# Tuning a minibinder against an ACT domain-containing protein

The target is an ACT domain-containing protein from a Phycisphaerae bacterium, possibly a single domain of it.

Target: MAEIRQHIVAEVHDEAGKLSELTDRIKFAGVNIQAMCGWSEKGRGHVMFLTDDNDKAVEAIGPVVDNVRTEEVVCVMVPNRPGALSEVAHKVGDIGIFIKAIYAGPDDETEAMIILSTDNNARAVAEIA

Starting binder, 66 residues: SFTDFAELSRKKESDSKKEAYELLDELLDELLDKKSKNSFVGIRLQDYGDNKFVVSASIWKDLSFS

This is the structural model for those sequences.
């Protein structure tokens, strides 16, 4: 099952402790972080979050980030077994869609939620479904 | 650095999109093999133009539990 959801994209000053500050604020607001992916580039920190309440999460981190917004992403539920994620990535990549990012959070016992950011999310969802 | 707490970090370059996807597969397999149940994982594929691609992969623990 694949669907379009919204995830959070934030930019911050690239400094130690900043990622944990963001996650602490989101968790303190009572929001569950379902997945995240962070990186540094050109002196800036970047992070993507998938949460169960993006409005509260954005409110919680807004005061301490340089920029925050929501964007569309593809969320895919796959069986929690070897090869399931790779199969989805291949389906999407084989038809020429550019995969910008793949990320995931802690595992469930039976299923995993995989997040794909692509240059054509609607086509990706159609191909996976 | 913002990512100093990554448990695993990999970065690879390639000269073609096809090779970049092959590297993505390799790194994905490594991440899934090495992650724990409580980890976040992520792979990014960046197109720099002129047939330059960078694949970056990382694993993080949920830092809010530390």
């Amino acid at each position: 099952m694949a669907e379009i959801r919204q995830h959070i994209v934030a930019e911050v000053h690239d400094e130690a402790g900043k990622l944990s500050e963001l996650t602490d604020r989101i968790k303190f607001a009572g929001v569950n972080i379902q997945a995240m992916c962070g990186w540094s580039e050109k002196g800036r920190g970047h992070v993507m979050f998938l949460t169960d309440d993006n409005d509260k999460a954005v409110e919680a981190i807004g005061p301490v980030v340089d920029n925050v917004r929501t964007e569309e992403v593809v969320c895919v539920m796959v069986p929690n077994r070897p090869g399931a994620l790779s199969e989805v990535a291949h389906k999407v990549g084989d038809i020429g869609i550019f995969i910008k990012a793949i990320y995931a959070g802690p595992d469930d016992e039976t299923e995993a939620m995989i997040i794909l950011s692509t240059d054509n999310n609607a086509r990706a969802v159609a191909e996976i479904a | 650095s913002f990512t100093d707490f990554a448990e695993l970090s990999r970065k690879k370059e390639s000269d073609s999109k096809k090779e970049a996807y092959e590297l993505l597969d390799e790194l994905l397999d490594e991440l899934l093999d090495k992650k724990s149940k409580n980890s976040f994982v992520g792979i990014r594929l960046q197109d720099y133009g002129d047939n330059k691609f960078v694949v970056s992969a990382s694993i993080w623990k949920d830092l809010s539990f530390s």

The site includes target strands around M36–W39 and K100–A104, a helix bearing L85 and H90, and the loop around D14. The binder's second strand pairs with K100–A104, its helix lies against the target's helix, and its N-terminal loop reaches D14. All structures here are computed, and the outcomes are read from those models rather than measured.

Each step alters the running best, and every replacement is in the binder.

## Step 1: K35R, L45E

Do K35R and L45E strengthen the binder's predicted hold?

Result: No, it weakens sharply. Loop residue K35 originally forms a salt bridge with target D107, and strand residue L45 rests against target F98. The variant cannot be placed reliably, perhaps because glutamate puts charge on that hydrophobic ring.

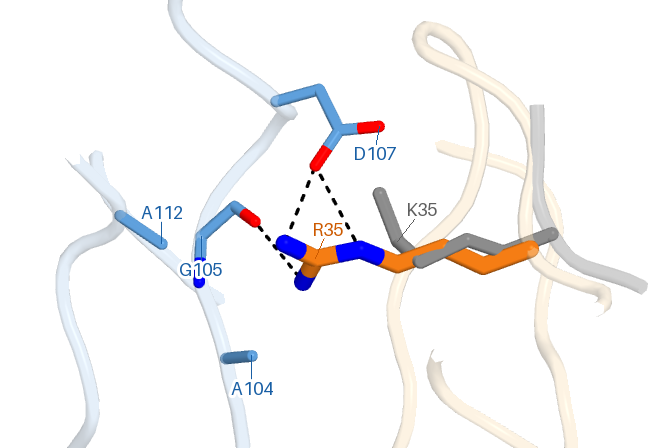
K35R near target G105 and D107, with the old side chain gray, the new orange and target residues blue. These views use one predicted model apiece and draw its polar contacts as dashes; some don't hold up in repeat predictions, and the text doesn't count them.

## Step 2: T3E, S39D, F53Y, W60F

How does this variant fare in prediction against the running best?

Result: About equally. N-terminal E3 trades target W39 for hydrogen bonds to S40, while binder S1 loses its own. In the third strand, Y53 keeps target F98, and F60 exchanges C37 for L19 and M36. D39 stays peripheral.

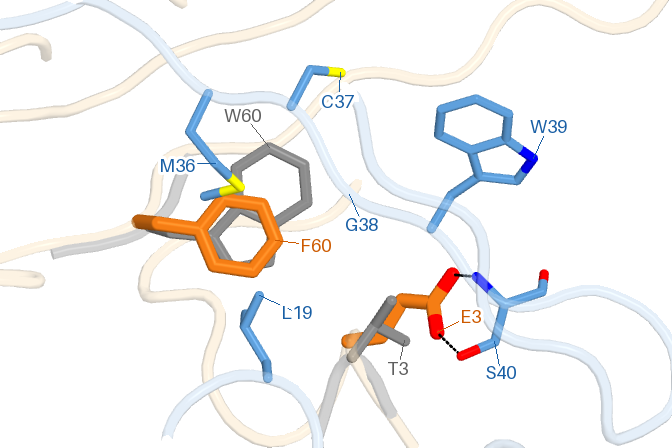
W60F and T3E with target L19, M36 and S40.

## Step 3: F5Y, K17A, Y21M, Y48M

Should this combination be avoided?

Result: Yes, predicted binding drops. In the helix, M21 still touches target I99 but lacks tyrosine's hydrogen bonds to the I97 and I99 backbone. A17 and M48 lose marginal contacts. Y5 newly reaches target L19 and S20, apparently without compensating.

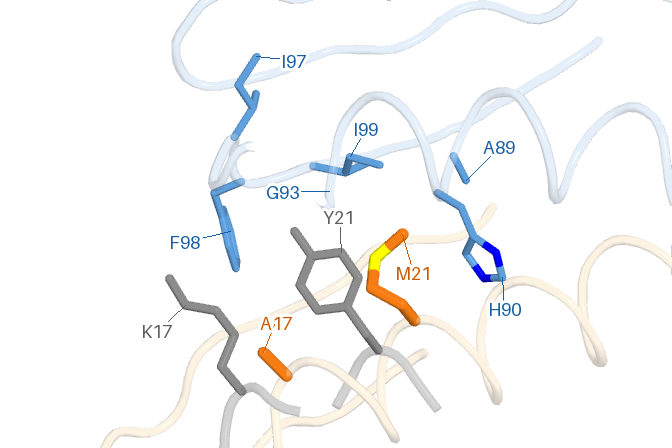
Y21M and K17A with target I97, F98 and I99.

## Step 4: S1N, R44N, L45E, K61S

Is this variant a predicted gain or loss?

Result: Seemingly a large loss. No dependable complex emerges to show what becomes of S1's hydrogen bonds or R44's contact with target C37 and W39. L45E, shared with step 1, is a suspect.

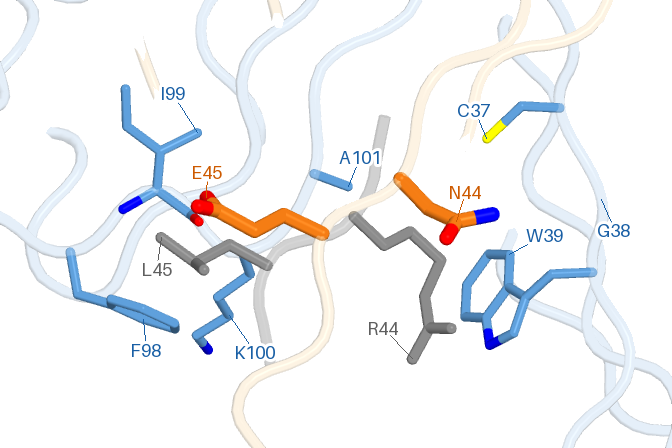
R44N and L45E with target C37, W39 and F98.

## Step 5: K35E, L45Q

Do K35E and L45Q tighten the modelled grip?

Result: No, it loosens greatly. E35 loses target D107, as like charges might. Q45 keeps both F98 and the backbone pairing with K100, though a polar amide probably covers the ring poorly.

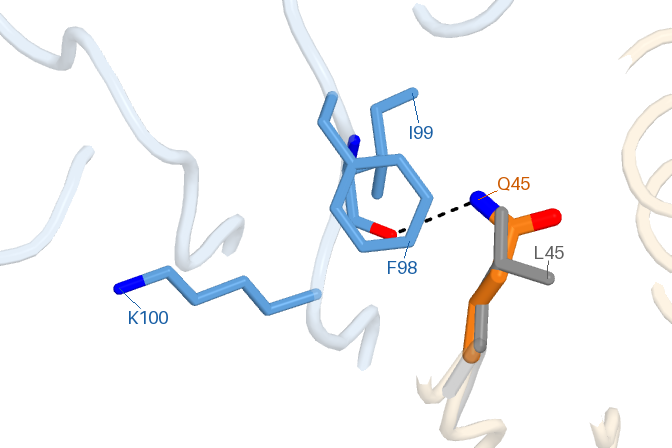
L45Q with target F98, I99 and K100.

## Step 6: F5L, Y21F, D25I, I43V

How does this set compare in prediction with the running best?

Result: It fares better and becomes the running best. F21 leaves target I99 for A89, H90 and G93, while I25 swaps a hydrogen bond to H90 for contact with S86 and A89. V43 adds side-chain contact with target I102, and L5 only grazes the surface. A more hydrophobic helix face plausibly helps, though no replacement is isolated.

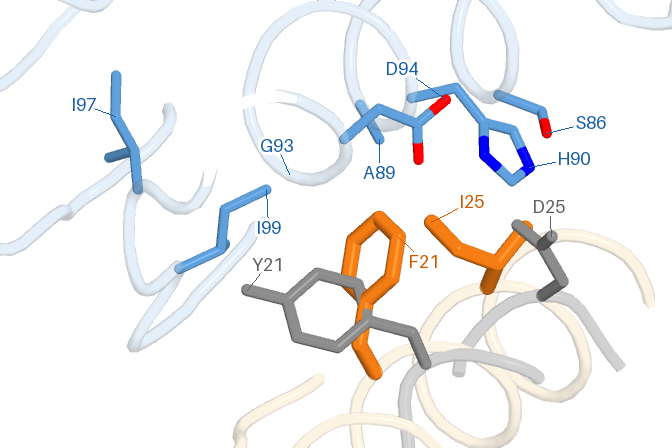
Y21F and D25I with target S86, A89, H90 and G93.

## Step 7: F2H, K37R, F40V, S64E

Are these replacements best avoided?

Result: Yes, predicted binding falls steeply, and the binder shifts. F2 nestles among target V12, K18, L19 and V47, which the more polar H2 abandons. On the second strand, V40 keeps only M36 from phenylalanine's broad patch. Loop residues R37 and E64 loosen from target D107 and K27, respectively.

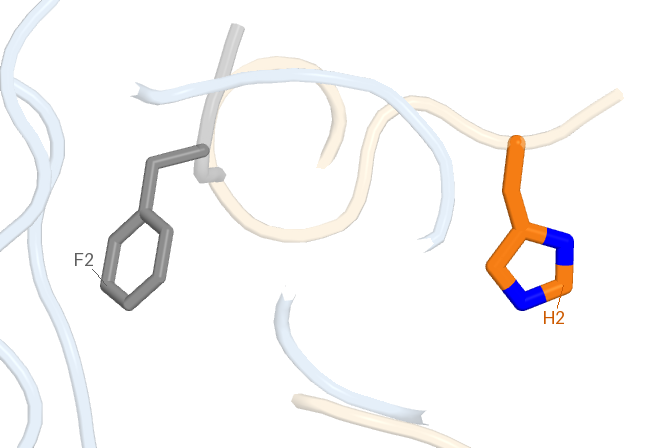
F2H, with the old binder laid onto the new pose and no target residue close enough to draw.

## Step 8: F2N, L5E, R44K, Q46A

Does the prediction show a gain or a loss?

Result: Seemingly a heavy loss. N2 leaves the same pocket, suggesting it needs a hydrophobic occupant. On the second strand, K44 keeps target W39 but not C37, and A46 loses a hydrogen bond to E41. E5 makes no lasting contact.

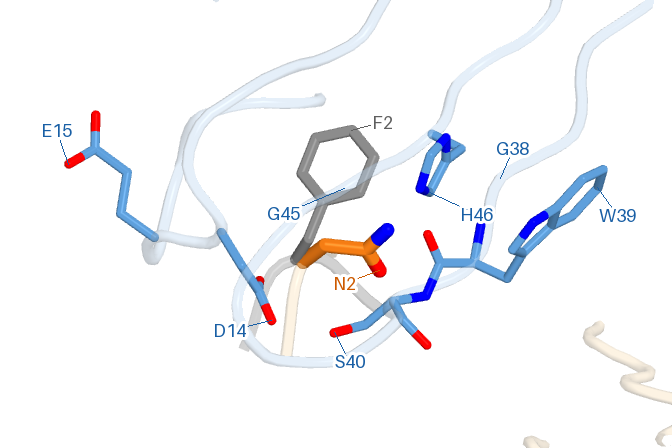
F2N with target D14, G45 and H46.

## Step 9: G42F, L45W, Y48H, F65E

Do these replacements strengthen predicted binding?

Result: No, it becomes much weaker. F42 reaches target C37, W39 and M48, and W45 keeps F98, but their bulk may strain the paired strands: binder V43 loses side-chain contact with I102. H48 drops a hydrogen bond to target E41, and E65 remains peripheral.

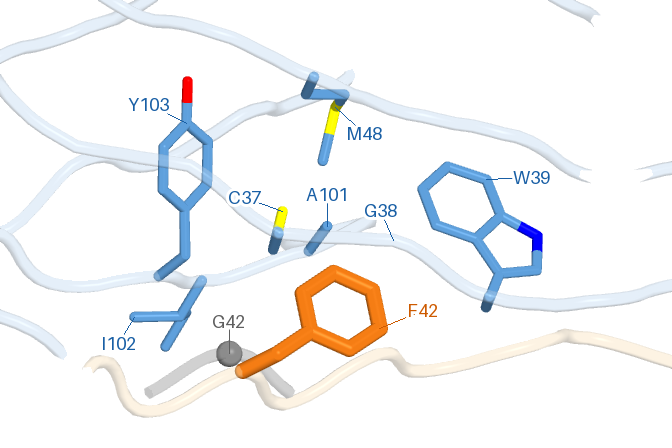
G42F with target C37, W39 and M48.

## Step 10: L5V, N38Q, F40I

How does this trio fare in the model?

Result: It fares worse. I40 retains target M36 and P106 but loses I33, A35 and G105, so the aromatic ring probably covers this patch better. Loop residues V5 and Q38 stay marginal.

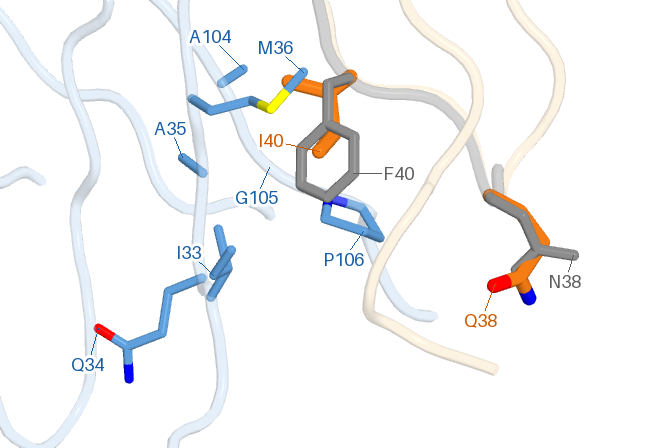
F40I and N38Q with target A35, M36 and P106.

## Step 11: L5E, K35R, S39D

Should these three be avoided?

Result: Not necessarily; they are predicted to be neutral. E5 hydrogen-bonds to target S20, R35 engages G105 and D107, and D39 stays peripheral. Tolerance here suggests that L5E and K35R did not drive the losses in steps 8 and 1.

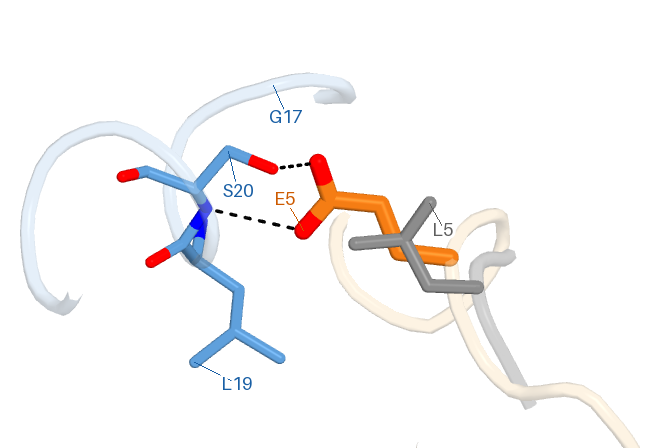
L5E with target G17, L19 and S20.

## Step 12: R44W, Q46P

Is this pair a gain or a loss for computed binding?

Result: Seemingly a large loss. W44 keeps target C37 and W39 and adds A101, while P46 loses the hydrogen bond to E41. Proline lacks a backbone NH and may distort the pairing strand.

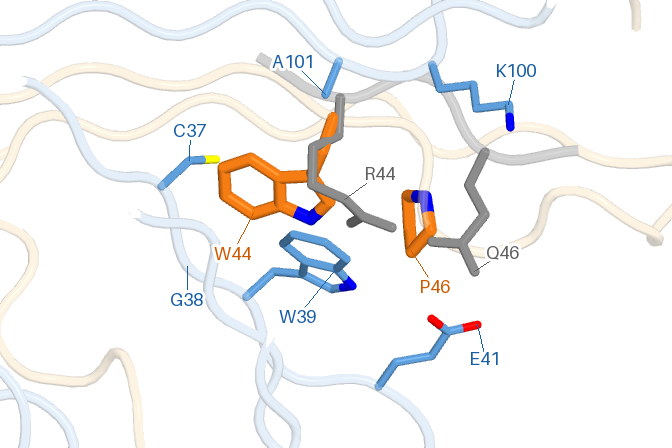
R44W and Q46P with target W39, E41 and A101.

## Step 13: F2I, V41I, W60F

Do these replacements improve the predicted hold?

Result: Yes, and they are carried forward. I2 stays hydrophobic, keeps the backbone bond to target D14 and lies against K18, G38, W39 and G45. I41 preserves strand pairing with A104, and F60 trades M36 for L19. Binder K11 and D29 gain hydrogen bonds to target S40 and S86, respectively. Credit cannot be assigned individually.

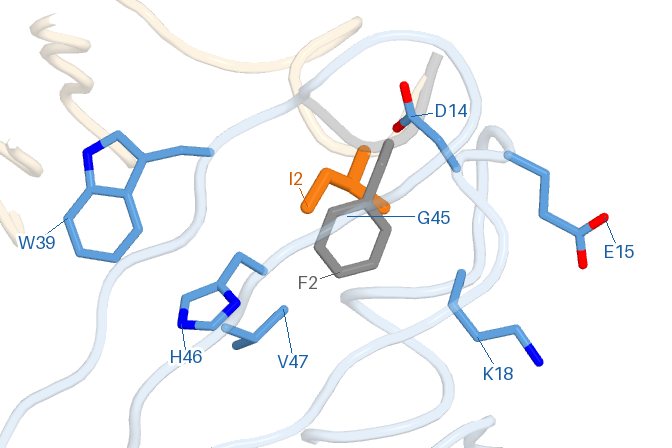
F2I with target D14, K18, W39 and G45.

## Step 14: L45I, S66N

How do L45I and S66N fare in prediction?

Result: They fare better, giving a new running best. I45 keeps leucine's contacts with target F98 and K100, and terminal N66 has no steady partner, so neither directly explains the gain. Isoleucine's preference for strands may help. Elsewhere, binder K11 forms a salt bridge with target E41, and I41 reaches L85.

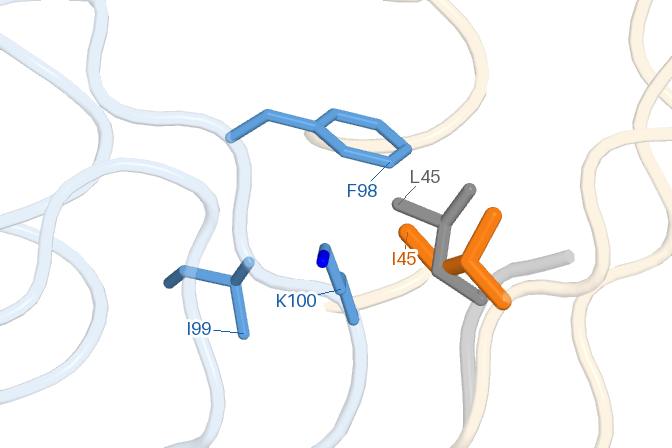
L45I with target F98, I99 and K100.

## Step 15: K35R, R44K

Should K35R with R44K be avoided?

Result: Not necessarily; predicted binding holds level. Both retain positive charge. R35 still bridges to target D107, and K44 lies along W39, H46 and A101, gaining M48 while losing the hydrogen bond to H46.

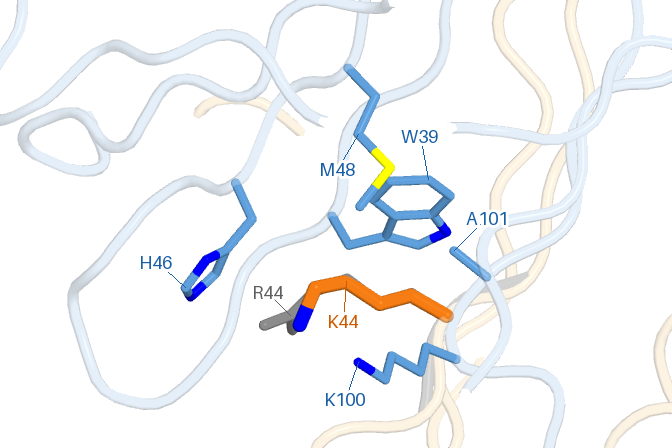
R44K with target W39, H46, M48 and A101.

## Step 16: L5Y, F21A, L28Y, F60W

Is this combination a modelled gain or loss?

Result: Seemingly a loss. A21 gives up target A89 and G93, probably leaving a gap between the helices, though Y28 keeps L85 and I102. W60 trades C37 and G38 for M36, and Y5 picks up A16.

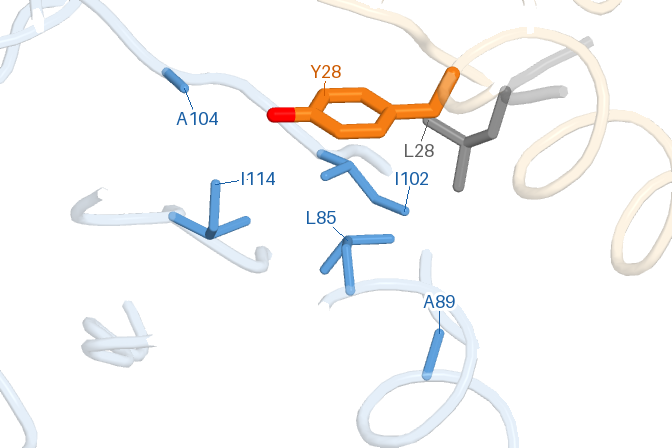
L28Y with target L85, A89 and I102.

## Step 17: T3E, K35R, R44K

Does this trio strengthen the predicted interaction?

Result: No, it stays roughly where it was. R35 and K44 behave much as in step 15. E3 hydrogen-bonds to the target's S40 backbone, perhaps offset by binder K11 losing its salt bridge.

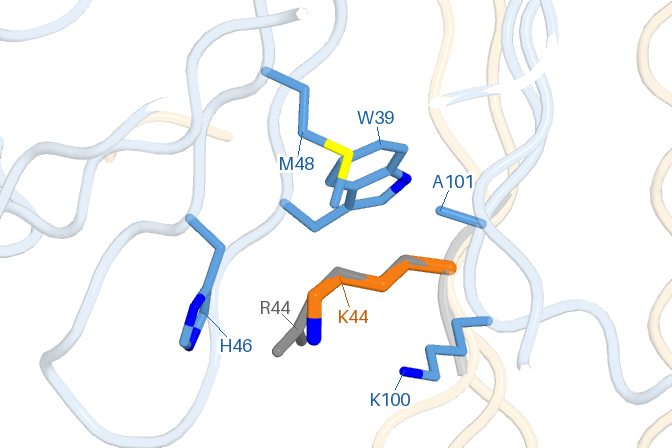
R44K with target W39, H46 and M48.

## Step 18: G42S, Y48W, V54A, F60I

How does this variant compare with the running best in prediction?

Result: It fares worse. These strand replacements all shed contacts: S42 loses glycine's backbone bond to target W39 while touching C37 and Y103, W48 and A54 release E41, and I60 loses G38.

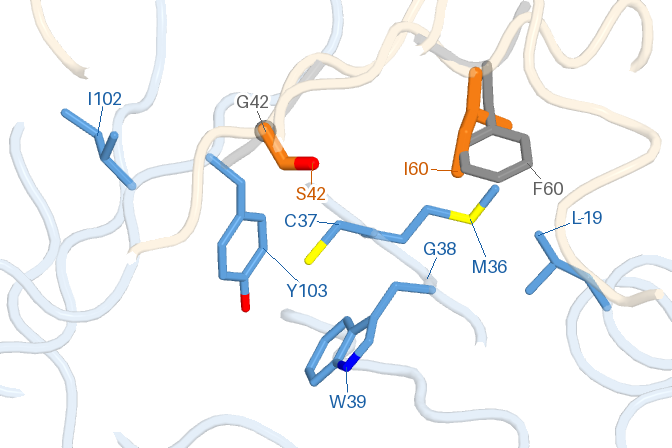
F60I and G42S with target L19, C37, W39 and Y103.

## Step 19: K11L, L32M, K35I, A57R

Should this set be avoided?

Result: Yes, predicted binding drops sharply. L11, in the first strand, and I35 cannot form lysine's salt bridges to target E41 and D107, a plausible cause. Helix residue M32 keeps L85, and R57 merely brushes W39.

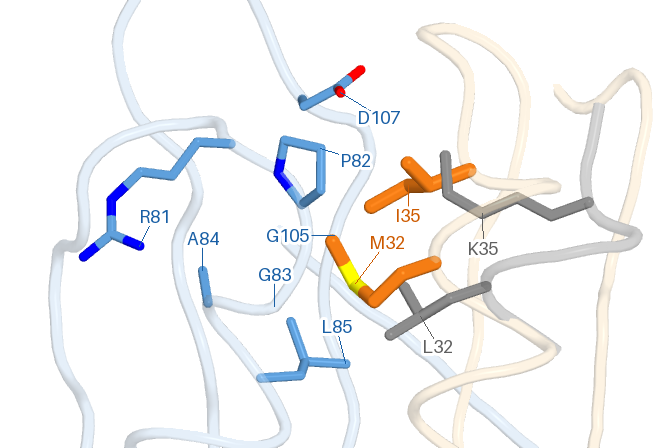
L32M and K35I with target L85 and D107.

## The best design

The step 14 design is best overall, with a confidently modelled interface and far better predicted binding than the start. It carries F2I, F5L, Y21F, D25I, V41I, I43V, L45I, W60F and S66N.

Final binder: SITDLAELSRKKESDSKKEAFELLIELLDELLDKKSKNSFIGVRIQDYGDNKFVVSASIFKDLSFN

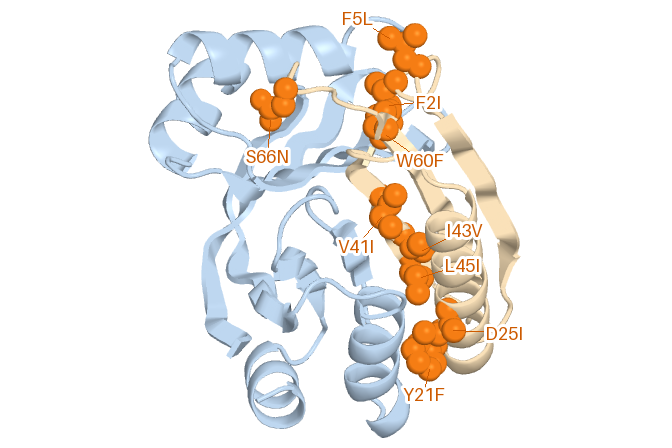
The final complex, with the target pale blue, the binder pale orange and side chains that differ from the start as orange spheres.

## What this target wants

The predictions favor an intact strand pairing binder positions 41, 43 and 45 with target A104, I102 and K100. Position 45 suits leucine or isoleucine against F98, position 40 phenylalanine over M36 and P106, and position 42 glycine.

They also favor hydrophobic binder residues at position 2 near target G45, at 60 near C37, and along helix positions 21, 24, 25, 28 and 32. Positive charges fit at 11 and 35, opposite target E41 and D107, and at 44 beside W39.

Although replacements always come in groups, the predictions argue against polar residues at 2 or 45, bulk at 42 or 45, smaller side chains at 40, alanine at 21, proline at 46, and removing the positive charges at 11 and 35.